Scientist: The target is a DUF3168 domain-containing protein from an unclassified Clostridium. Its site spans a helix face, neighbouring strands and loops.

Target sequence: MITVKNPVLDVFEKWLSNMQSIKGITCSMQKSAIPNKYPYSTIYMMGAPGNKWDLDGNESAIIPAFQVDSYAKGQKALSKAYEIDNISHQAMTEMGFRRTYGPEQIEGSDKTVVRVVSRYNRLYCGESF

Starting binder: WDFDEDDSDETFVRKMREALRELQAMIAAGAASPSERRLARLLALLLRMIEGNSDPNYEYMRQDLRLIMRQQ

A model of the two together, with the target as the first chain:
């Protein structure tokens, strides 16, 4: 049995509070959303496998993993997307997460849009952020 | 929290503003749990960003809010 609370809403709240500083941004937890307005950013949990358990077989720690996507469009899209990603990085590191992937530009079919992807995880024992 | 899955976006948002006012009153009275304080902060953030916008990205934010409140 997993005894550590799911951190998704705590992470989303803290991340969103940092992201709101970006003018005109929309944000979501929707993994499969297709942005229609830029700038746009998403955060979603990829998984939280158990890492440690007590003598009764209950998990006492998990490793939640999050992906953050940052999108910008137009002439300065590359620098803007990396700026957005950096704000996410600040929020994630304040919560004790480590970047495990990226930041990396992922090319799509619309060359006027830049997508930057970063992934984070940490050992998590139920603490607040 | 009081809302129907069939509520229009406008009705849902109105009900969520009412929920936020109730949470804020509970906080002011010292009666809010930690999870209720977190919900109040999250609700305030999402409602401010949504603010009646109809852009499809804001629909994703309304969907997030519905999901969150369904779990409360």
């Amino acid at each position: 049995m997993i005894t550590v609370k799911n951190p998704v809403l705590d992470v989303f709240e803290k991340w969103l509070s940092n992201m709101q500083s970006i003018k005109g941004i929309t944000c979501s937890m929707q993994k499969s959303a297709i942005p229609n307005k830029y700038p746009y950013s998403t955060i979603y949990m990829m998984g939280a496998p158990g890492n440690k358990w007590d003598l009764d077989g209950n998990e006492s720690a998990i490793i939640p993993a999050f992906q953050v996507d940052s999108y910008a469009k137009g002439q300065k899209a590359l620098s803007k997307a990396y700026e957005i990603d950096n704000i996410s990085h600040q929020a994630m590191t304040e919560m004790g997460f480590r970047r495990t992937y990226g930041p990396e530009q992922i090319e799509g079919s619309d060359k006027t849009v830049v997508r930057v992807v970063s992934r984070y995880n940490r050992l998590y024992c139920g603490e607040s952020f | 929290w009081d809302f129907d899955e069939d509520d229009s976006d406008e009705t849902f948002v109105r009900k969520m503003r009412e929920a936020l006012r109730e949470l804020q009153a509970m906080i002011a009275a010292g009666a809010a749990s930690p999870s209720e304080r977190r919900l109040a902060r999250l609700l305030a953030l999402l409602l401010r960003m949504i603010e009646g916008n109809s852009d499809p990205n804001y629909e994703y934010m309304r969907q997030d809010l519905r999901l969150i409140m369904r779990q409360q």

Colleague: All structures and binding outcomes here come from computation, not measurement.

Scientist: Take the binder replacements N57M and M61E. Loop residue Asn57 hydrogen-bonds to target Thr26, Asn36 and Lys37; Met61, in helix 3, touches Thr26. Does the pair improve binding?

Colleague: No, predicted binding is far worse, with no reliable pose. Lost hydrogen bonds or the new charge could be responsible.

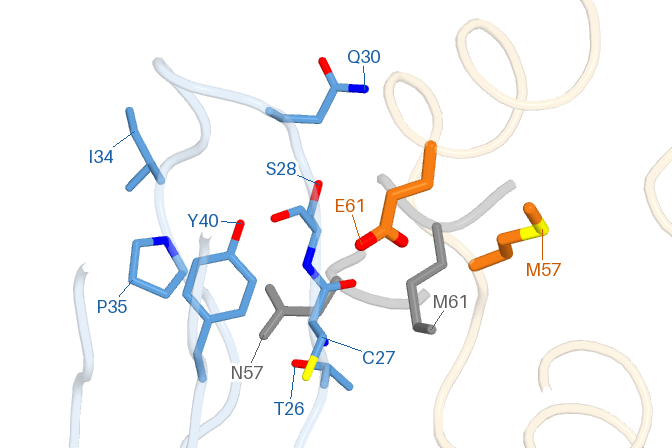
N57M and M61E overlaid on the earlier pose near target Thr26 and Tyr40, with old side chains gray, new ones orange and target residues blue. In every panel, a dashed line is a polar contact in that particular model; the text counts only contacts that most of the models share.

Scientist: Loop residue Asp55 rests against target Lys37. Say whether D55K hurts or helps.

Colleague: It helps greatly in the prediction, and this candidate becomes the incumbent, the design to beat. Lys55 only grazes Lys37, while binder Leu45 and Arg48 gain contacts along the target helix and Leu46 and Met49 lose some. The local contacts don't explain the gain.

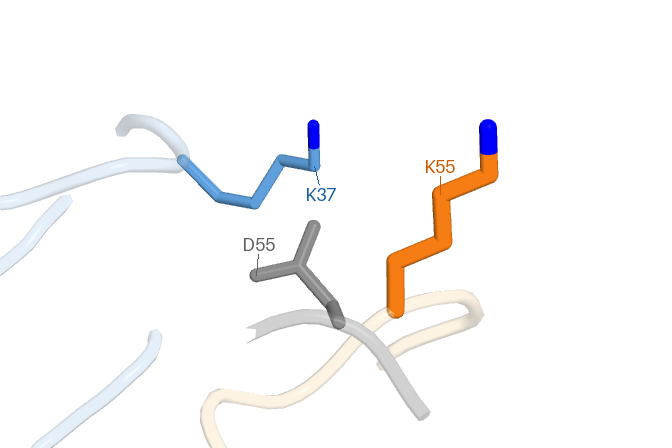
D55K beside target Lys37.

Scientist: Binder Met26, in helix 1, has no persistent target contact. Is M26L predicted to strengthen or weaken binding?

Colleague: Neither. Leucine also stays off the interface, which probably explains the indifference.

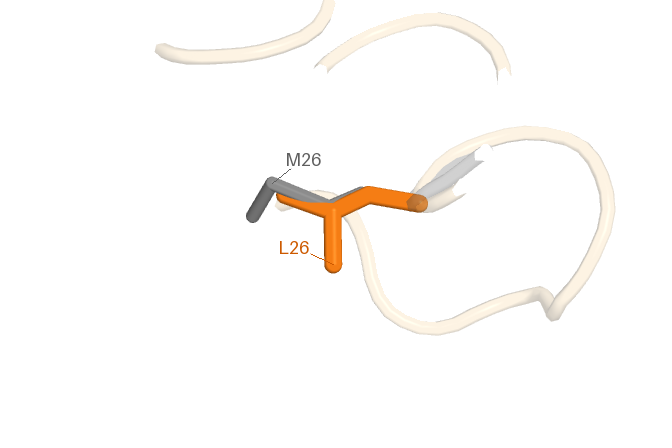
M26L, with no target residue close enough to show.

Scientist: Gly52 ends helix 2, brushing target Gly24. Tyr60, in helix 3, contacts target Gln30, Ala33 and Tyr40 and hydrogen-bonds to Ile34's backbone. Do G52N and Y60I improve binding?

Colleague: Yes, predicted binding rises, and both carry forward. Asn52 makes no lasting contact, though neighbouring Asn53 now meets Gly24. Ile60 lies against target Thr26 and Tyr40, its backbone bonding to Gln30. A compact hydrophobic group may suit these strands, but neither replacement is isolated.

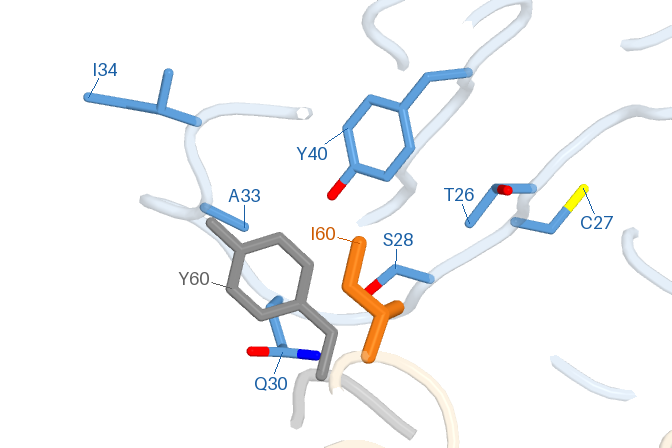
Y60I among target Thr26, Gln30 and Tyr40.

Scientist: Gln71, late in helix 3, touches target Leu9. Does Q71F hurt or help?

Colleague: Neither, by prediction. The ring reaches target Val8, Leu9 and Met29, but binder Ile68 loses target Phe12, perhaps cancelling the benefit.

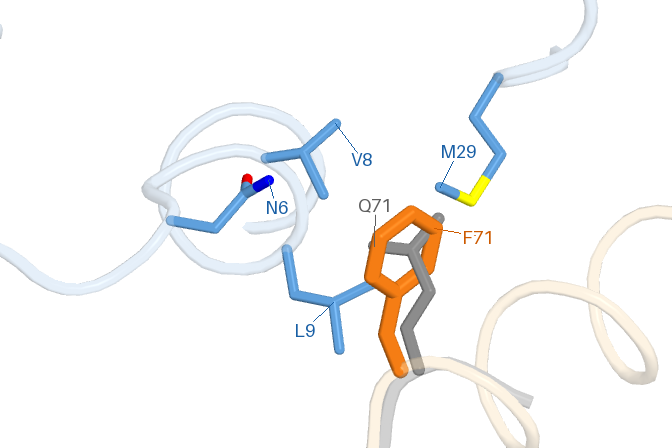
Q71F near target Val8, Leu9 and Met29.

Scientist: Asn57 now touches target Thr26 and bonds to Asn36. Asp64, in helix 3, hydrogen-bonds to target Ser28, Gln30 and Met29's backbone. Are N57L and D64N predicted to strengthen or weaken binding?

Colleague: Predicted binding stays about the same, so the incumbent stands. Leu57 meets Thr26 and Lys37, while Asn64 bonds to the backbone of target Cys27 and Met29. This looks like an even exchange of contacts.

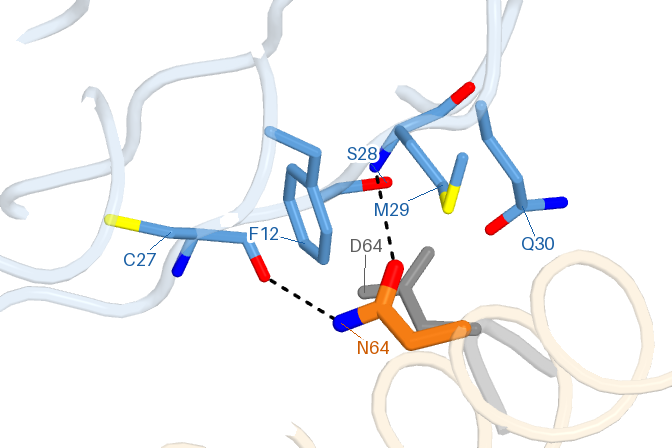
D64N beside target Cys27, Ser28 and Met29.

Scientist: Leu42, in helix 2, sits against target Phe12 and Glu13, and Ile60 against Thr26 and Tyr40. Do L42N and I60R improve binding?

Colleague: No, predicted binding falls sharply, and the pose becomes uncertain. Both put polar groups where hydrophobic ones nestled against the target, so either could be the cause.

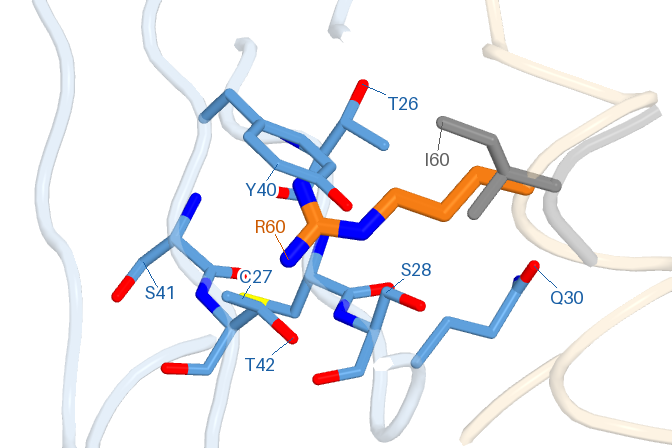
I60R overlaid on the earlier pose near target Thr26, Ser28 and Tyr40.

Scientist: Asn57 still meets target Thr26 and Asn36, and Asp64 the stretch from Ser28 to Gln30. Say whether N57D with D64N hurts or helps.

Colleague: It is predicted to help, giving a new incumbent. Asp57 only skims Thr26, Asn36 and Lys37. Asn64 again bonds to the Cys27 and Met29 backbone, plausibly because an amide can both donate and accept hydrogen bonds. Only position 57 differs from the N57L candidate, so aspartate beats leucine here, perhaps through attraction to Lys37.

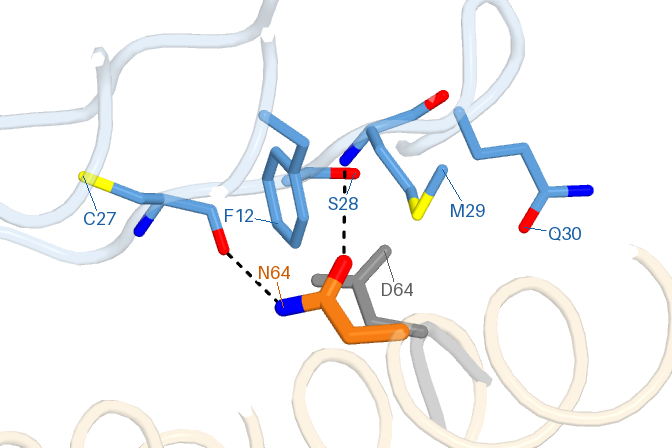
D64N near target Cys27, Met29 and Gln30.

Scientist: Leu67, in helix 3, contacts target Met29 and Gln30. Is L67Q expected to strengthen or weaken binding?

Colleague: Neither; little change is expected. Glutamine keeps Met29 but loses Gln30, while binder Gln71 gains a hydrogen bond to target Asn6. The position seems to tolerate polarity.

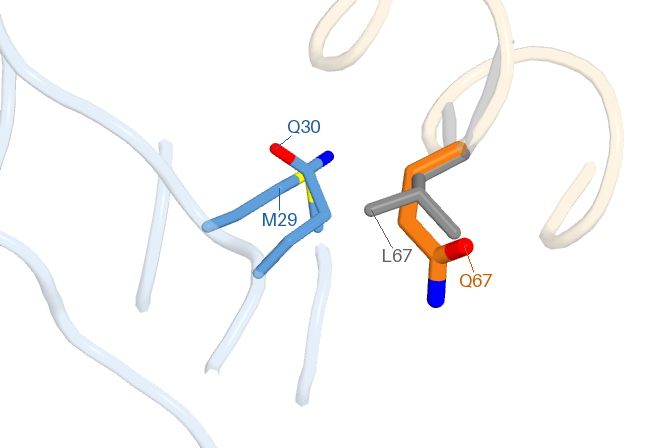
L67Q beside target Met29 and Gln30.

Scientist: Leu42 now touches target Glu13, and terminal Gln72 touches target Leu9. Do L42M and Q72K improve binding?

Colleague: No, modelled binding is worse. Met42 adds target Phe12, but Lys72 hardly reaches Leu9, and binder Leu45, Leu67 and Ile68 each lose contact with part of the site. Looser packing may be the cost, from either replacement.

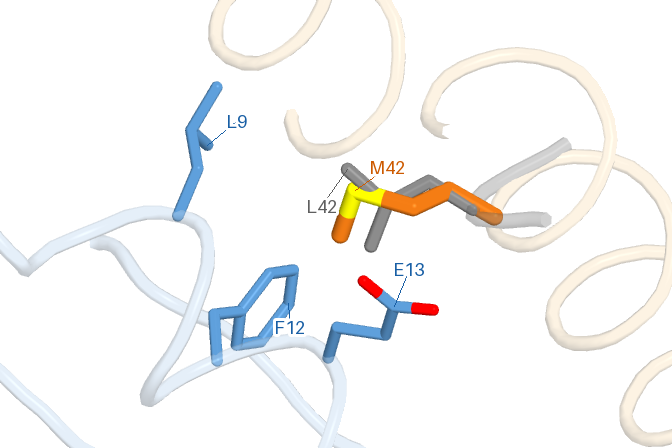
L42M near target Leu9, Phe12 and Glu13.

Scientist: Loop residue Ser54 has no regular partner, and Gln71 touches target Leu9. Do S54D and Q71L hurt or help?

Colleague: Neither, in the prediction. Asp54 stays free and Leu71 keeps Leu9. As with phenylalanine, Ile68 loses target Phe12, so extra hydrophobicity at 71 seems to buy little.

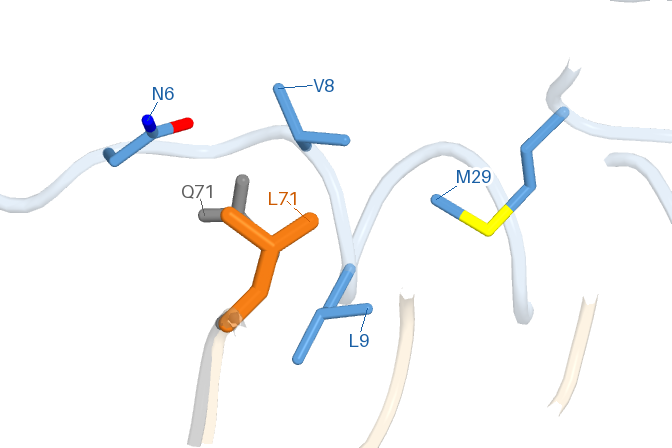
Q71L near target Val8 and Leu9.

Scientist: Arg41, in helix 2, lies against target Glu13 and forms a salt bridge with it. Is R41Y predicted to strengthen or weaken binding?

Colleague: Predicted to weaken it greatly. Tyrosine still touches Glu13 but cannot pair with its charge, the likely cause. New contacts with target Gln20 don't compensate.

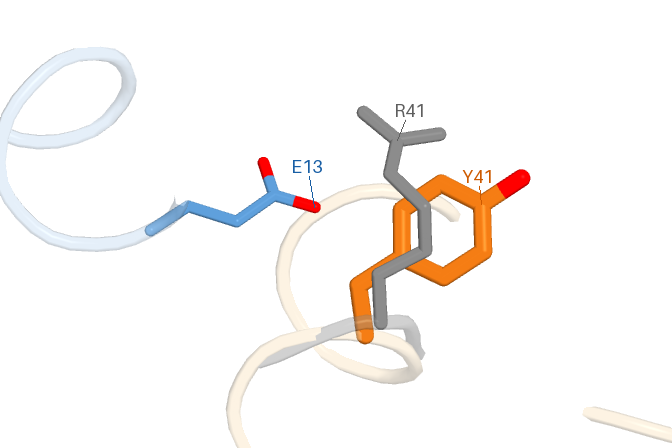
R41Y beside target Glu13.

Scientist: Does R41L, a smaller replacement for that same partner of Glu13, improve binding?

Colleague: No, predicted binding drops, though less steeply. Leucine also keeps the contact without the salt bridge, suggesting that proximity alone is insufficient.

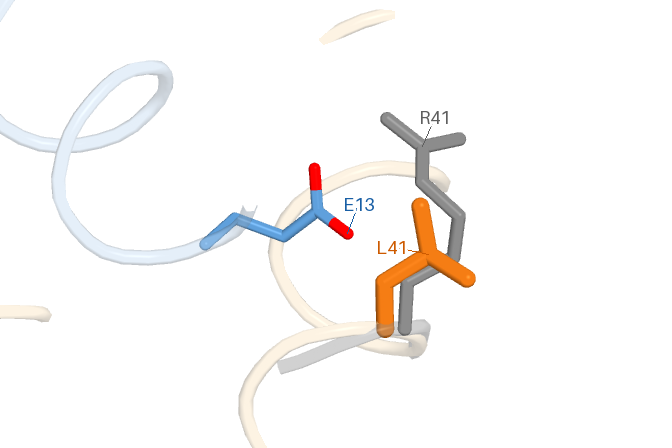
R41L beside target Glu13.

Scientist: Arg38, in helix 2, touches target Leu9 and forms a salt bridge with Asp10; Leu42 meets Glu13. Say whether R38L with L42Y hurts or helps.

Colleague: It hurts badly in the prediction. Leu38 keeps Leu9 but loses the bridge, and Tyr42 shifts to target Leu9 and Phe12. The missing charge or the bulky ring could account for it.

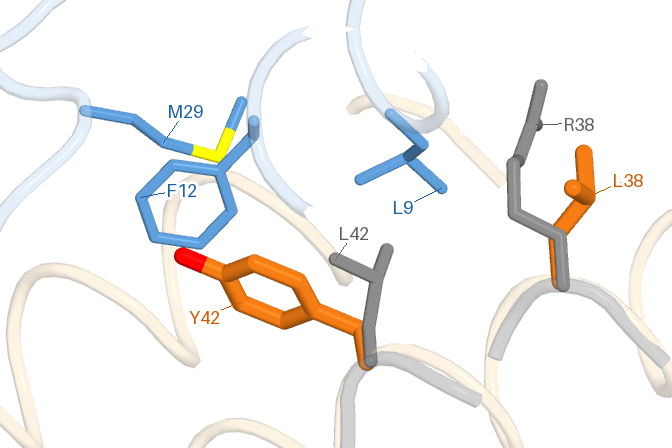
R38L and L42Y near target Leu9 and Phe12, with the old binder overlaid on the new pose.

Scientist: Met49, in helix 2, contacts target Leu16, Gln20 and Cys27. Is M49A predicted to strengthen or weaken binding?

Colleague: Neither. Alanine only brushes Gln20, yet predicted binding holds. Methionine's contacts apparently contribute little, or small gains by binder Leu42 and Leu45 offset their loss.

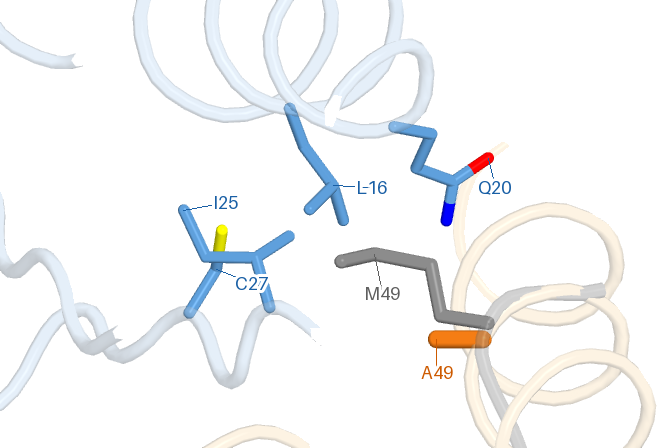
M49A near target Leu16, Gln20 and Cys27.

Scientist: Gln63, in helix 3, grazes target Gln30. Does Q63E improve binding?

Colleague: No, computed binding stays about the same. Glutamate makes fuller contact with Gln30, but that neutral partner offers no salt bridge, which may be why little changes.

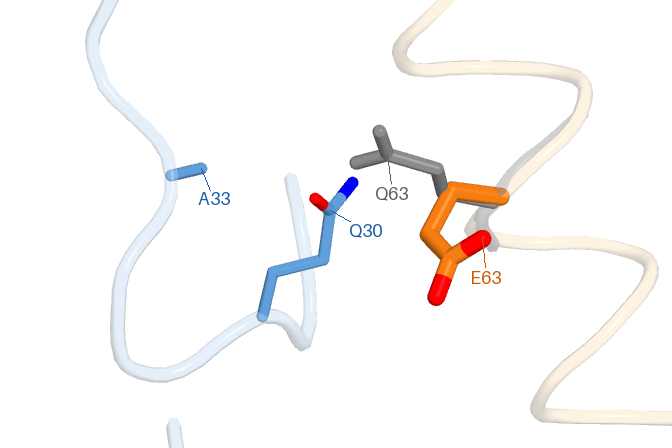
Q63E near target Gln30 and Ala33.

Scientist: Back to Arg41 and its bridge to target Glu13. Does R41W hurt or help?

Colleague: It is predicted to hurt greatly. Tryptophan touches Glu13 without the bridge. Every replacement tried here removes the positive charge, and both aromatics fare worse than leucine, suggesting an added penalty for bulk.

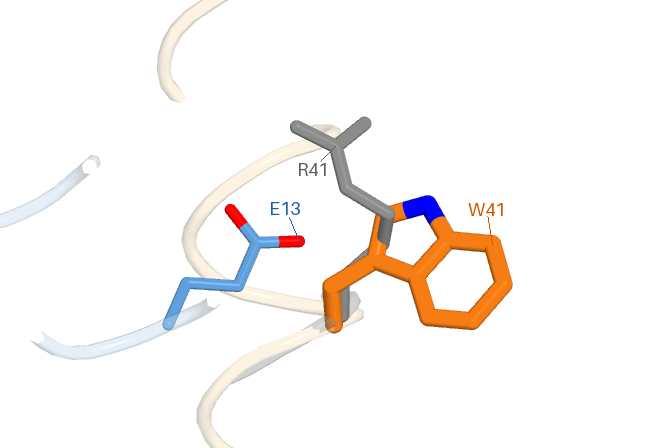
R41W beside target Glu13.

Scientist: In helix 2, Leu46 skims target Leu16, and Arg48 hydrogen-bonds to target Gln20. Are L46W and R48A predicted to strengthen or weaken binding?

Colleague: Predicted to weaken it greatly. Trp46 reaches target Phe12 and Leu16, but Ala48 loses the hydrogen bond, and binder Leu45, Met49 and Asn53 shed contacts. Crowding by the ring and the lost bond are both plausible causes.

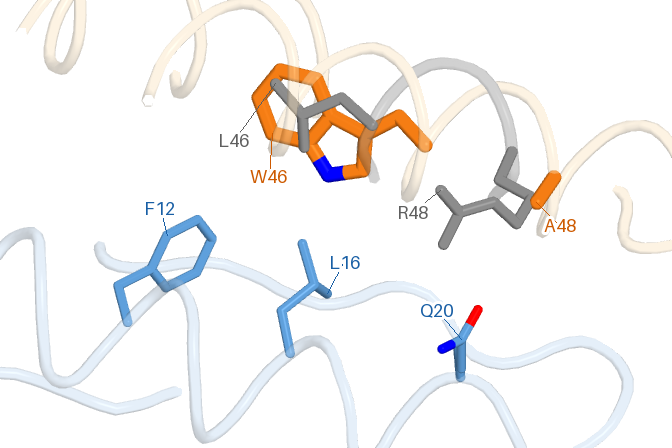
L46W and R48A near target Phe12, Leu16 and Gln20.

Scientist: Which design comes out best?

Colleague: The incumbent carrying G52N, D55K, N57D, Y60I and D64N. It is predicted to bind far better than the start, with a confidently modelled interface.

Final binder: WDFDEDDSDETFVRKMREALRELQAMIAAGAASPSERRLARLLALLLRMIENNSKPDYEIMRQNLRLIMRQQ

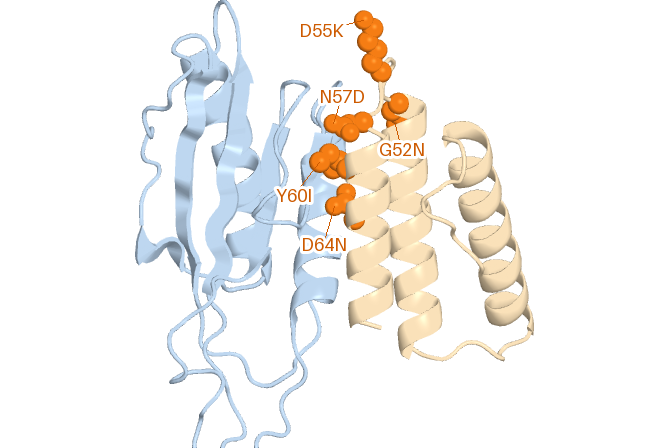
The final complex, target pale blue and binder pale orange, with side chains that differ from the start as orange spheres.

Scientist: So what does this target want from a binder?

Colleague: The predictions favor positive charge facing its acidic helix: binder Arg41 against Glu13 most clearly, and probably Arg38 against Asp10. They favor moderate hydrophobic side chains, with binder Leu42 and Leu45 along that helix, Ile68 against Leu9 and Phe12, and Ile60 on Thr26 and Ser28. The best design also has Arg48 hydrogen-bonding to target Gln20, Asn64 bonding to the backbone of Cys27 and Met29, and Lys55 and Asp57 near Lys37. Of the retained replacements, only D55K shows its predicted benefit alone.

Binder positions 26, 49, 63, 67 and 71 tolerate the replacements tried. The predictions argue against uncharged residues at 41, especially aromatics. Less certainly, since these come in pairs, they disfavor large rings at 42 or 46, polar replacements at 42, 60 or 61, and removing Arg38 or Arg48.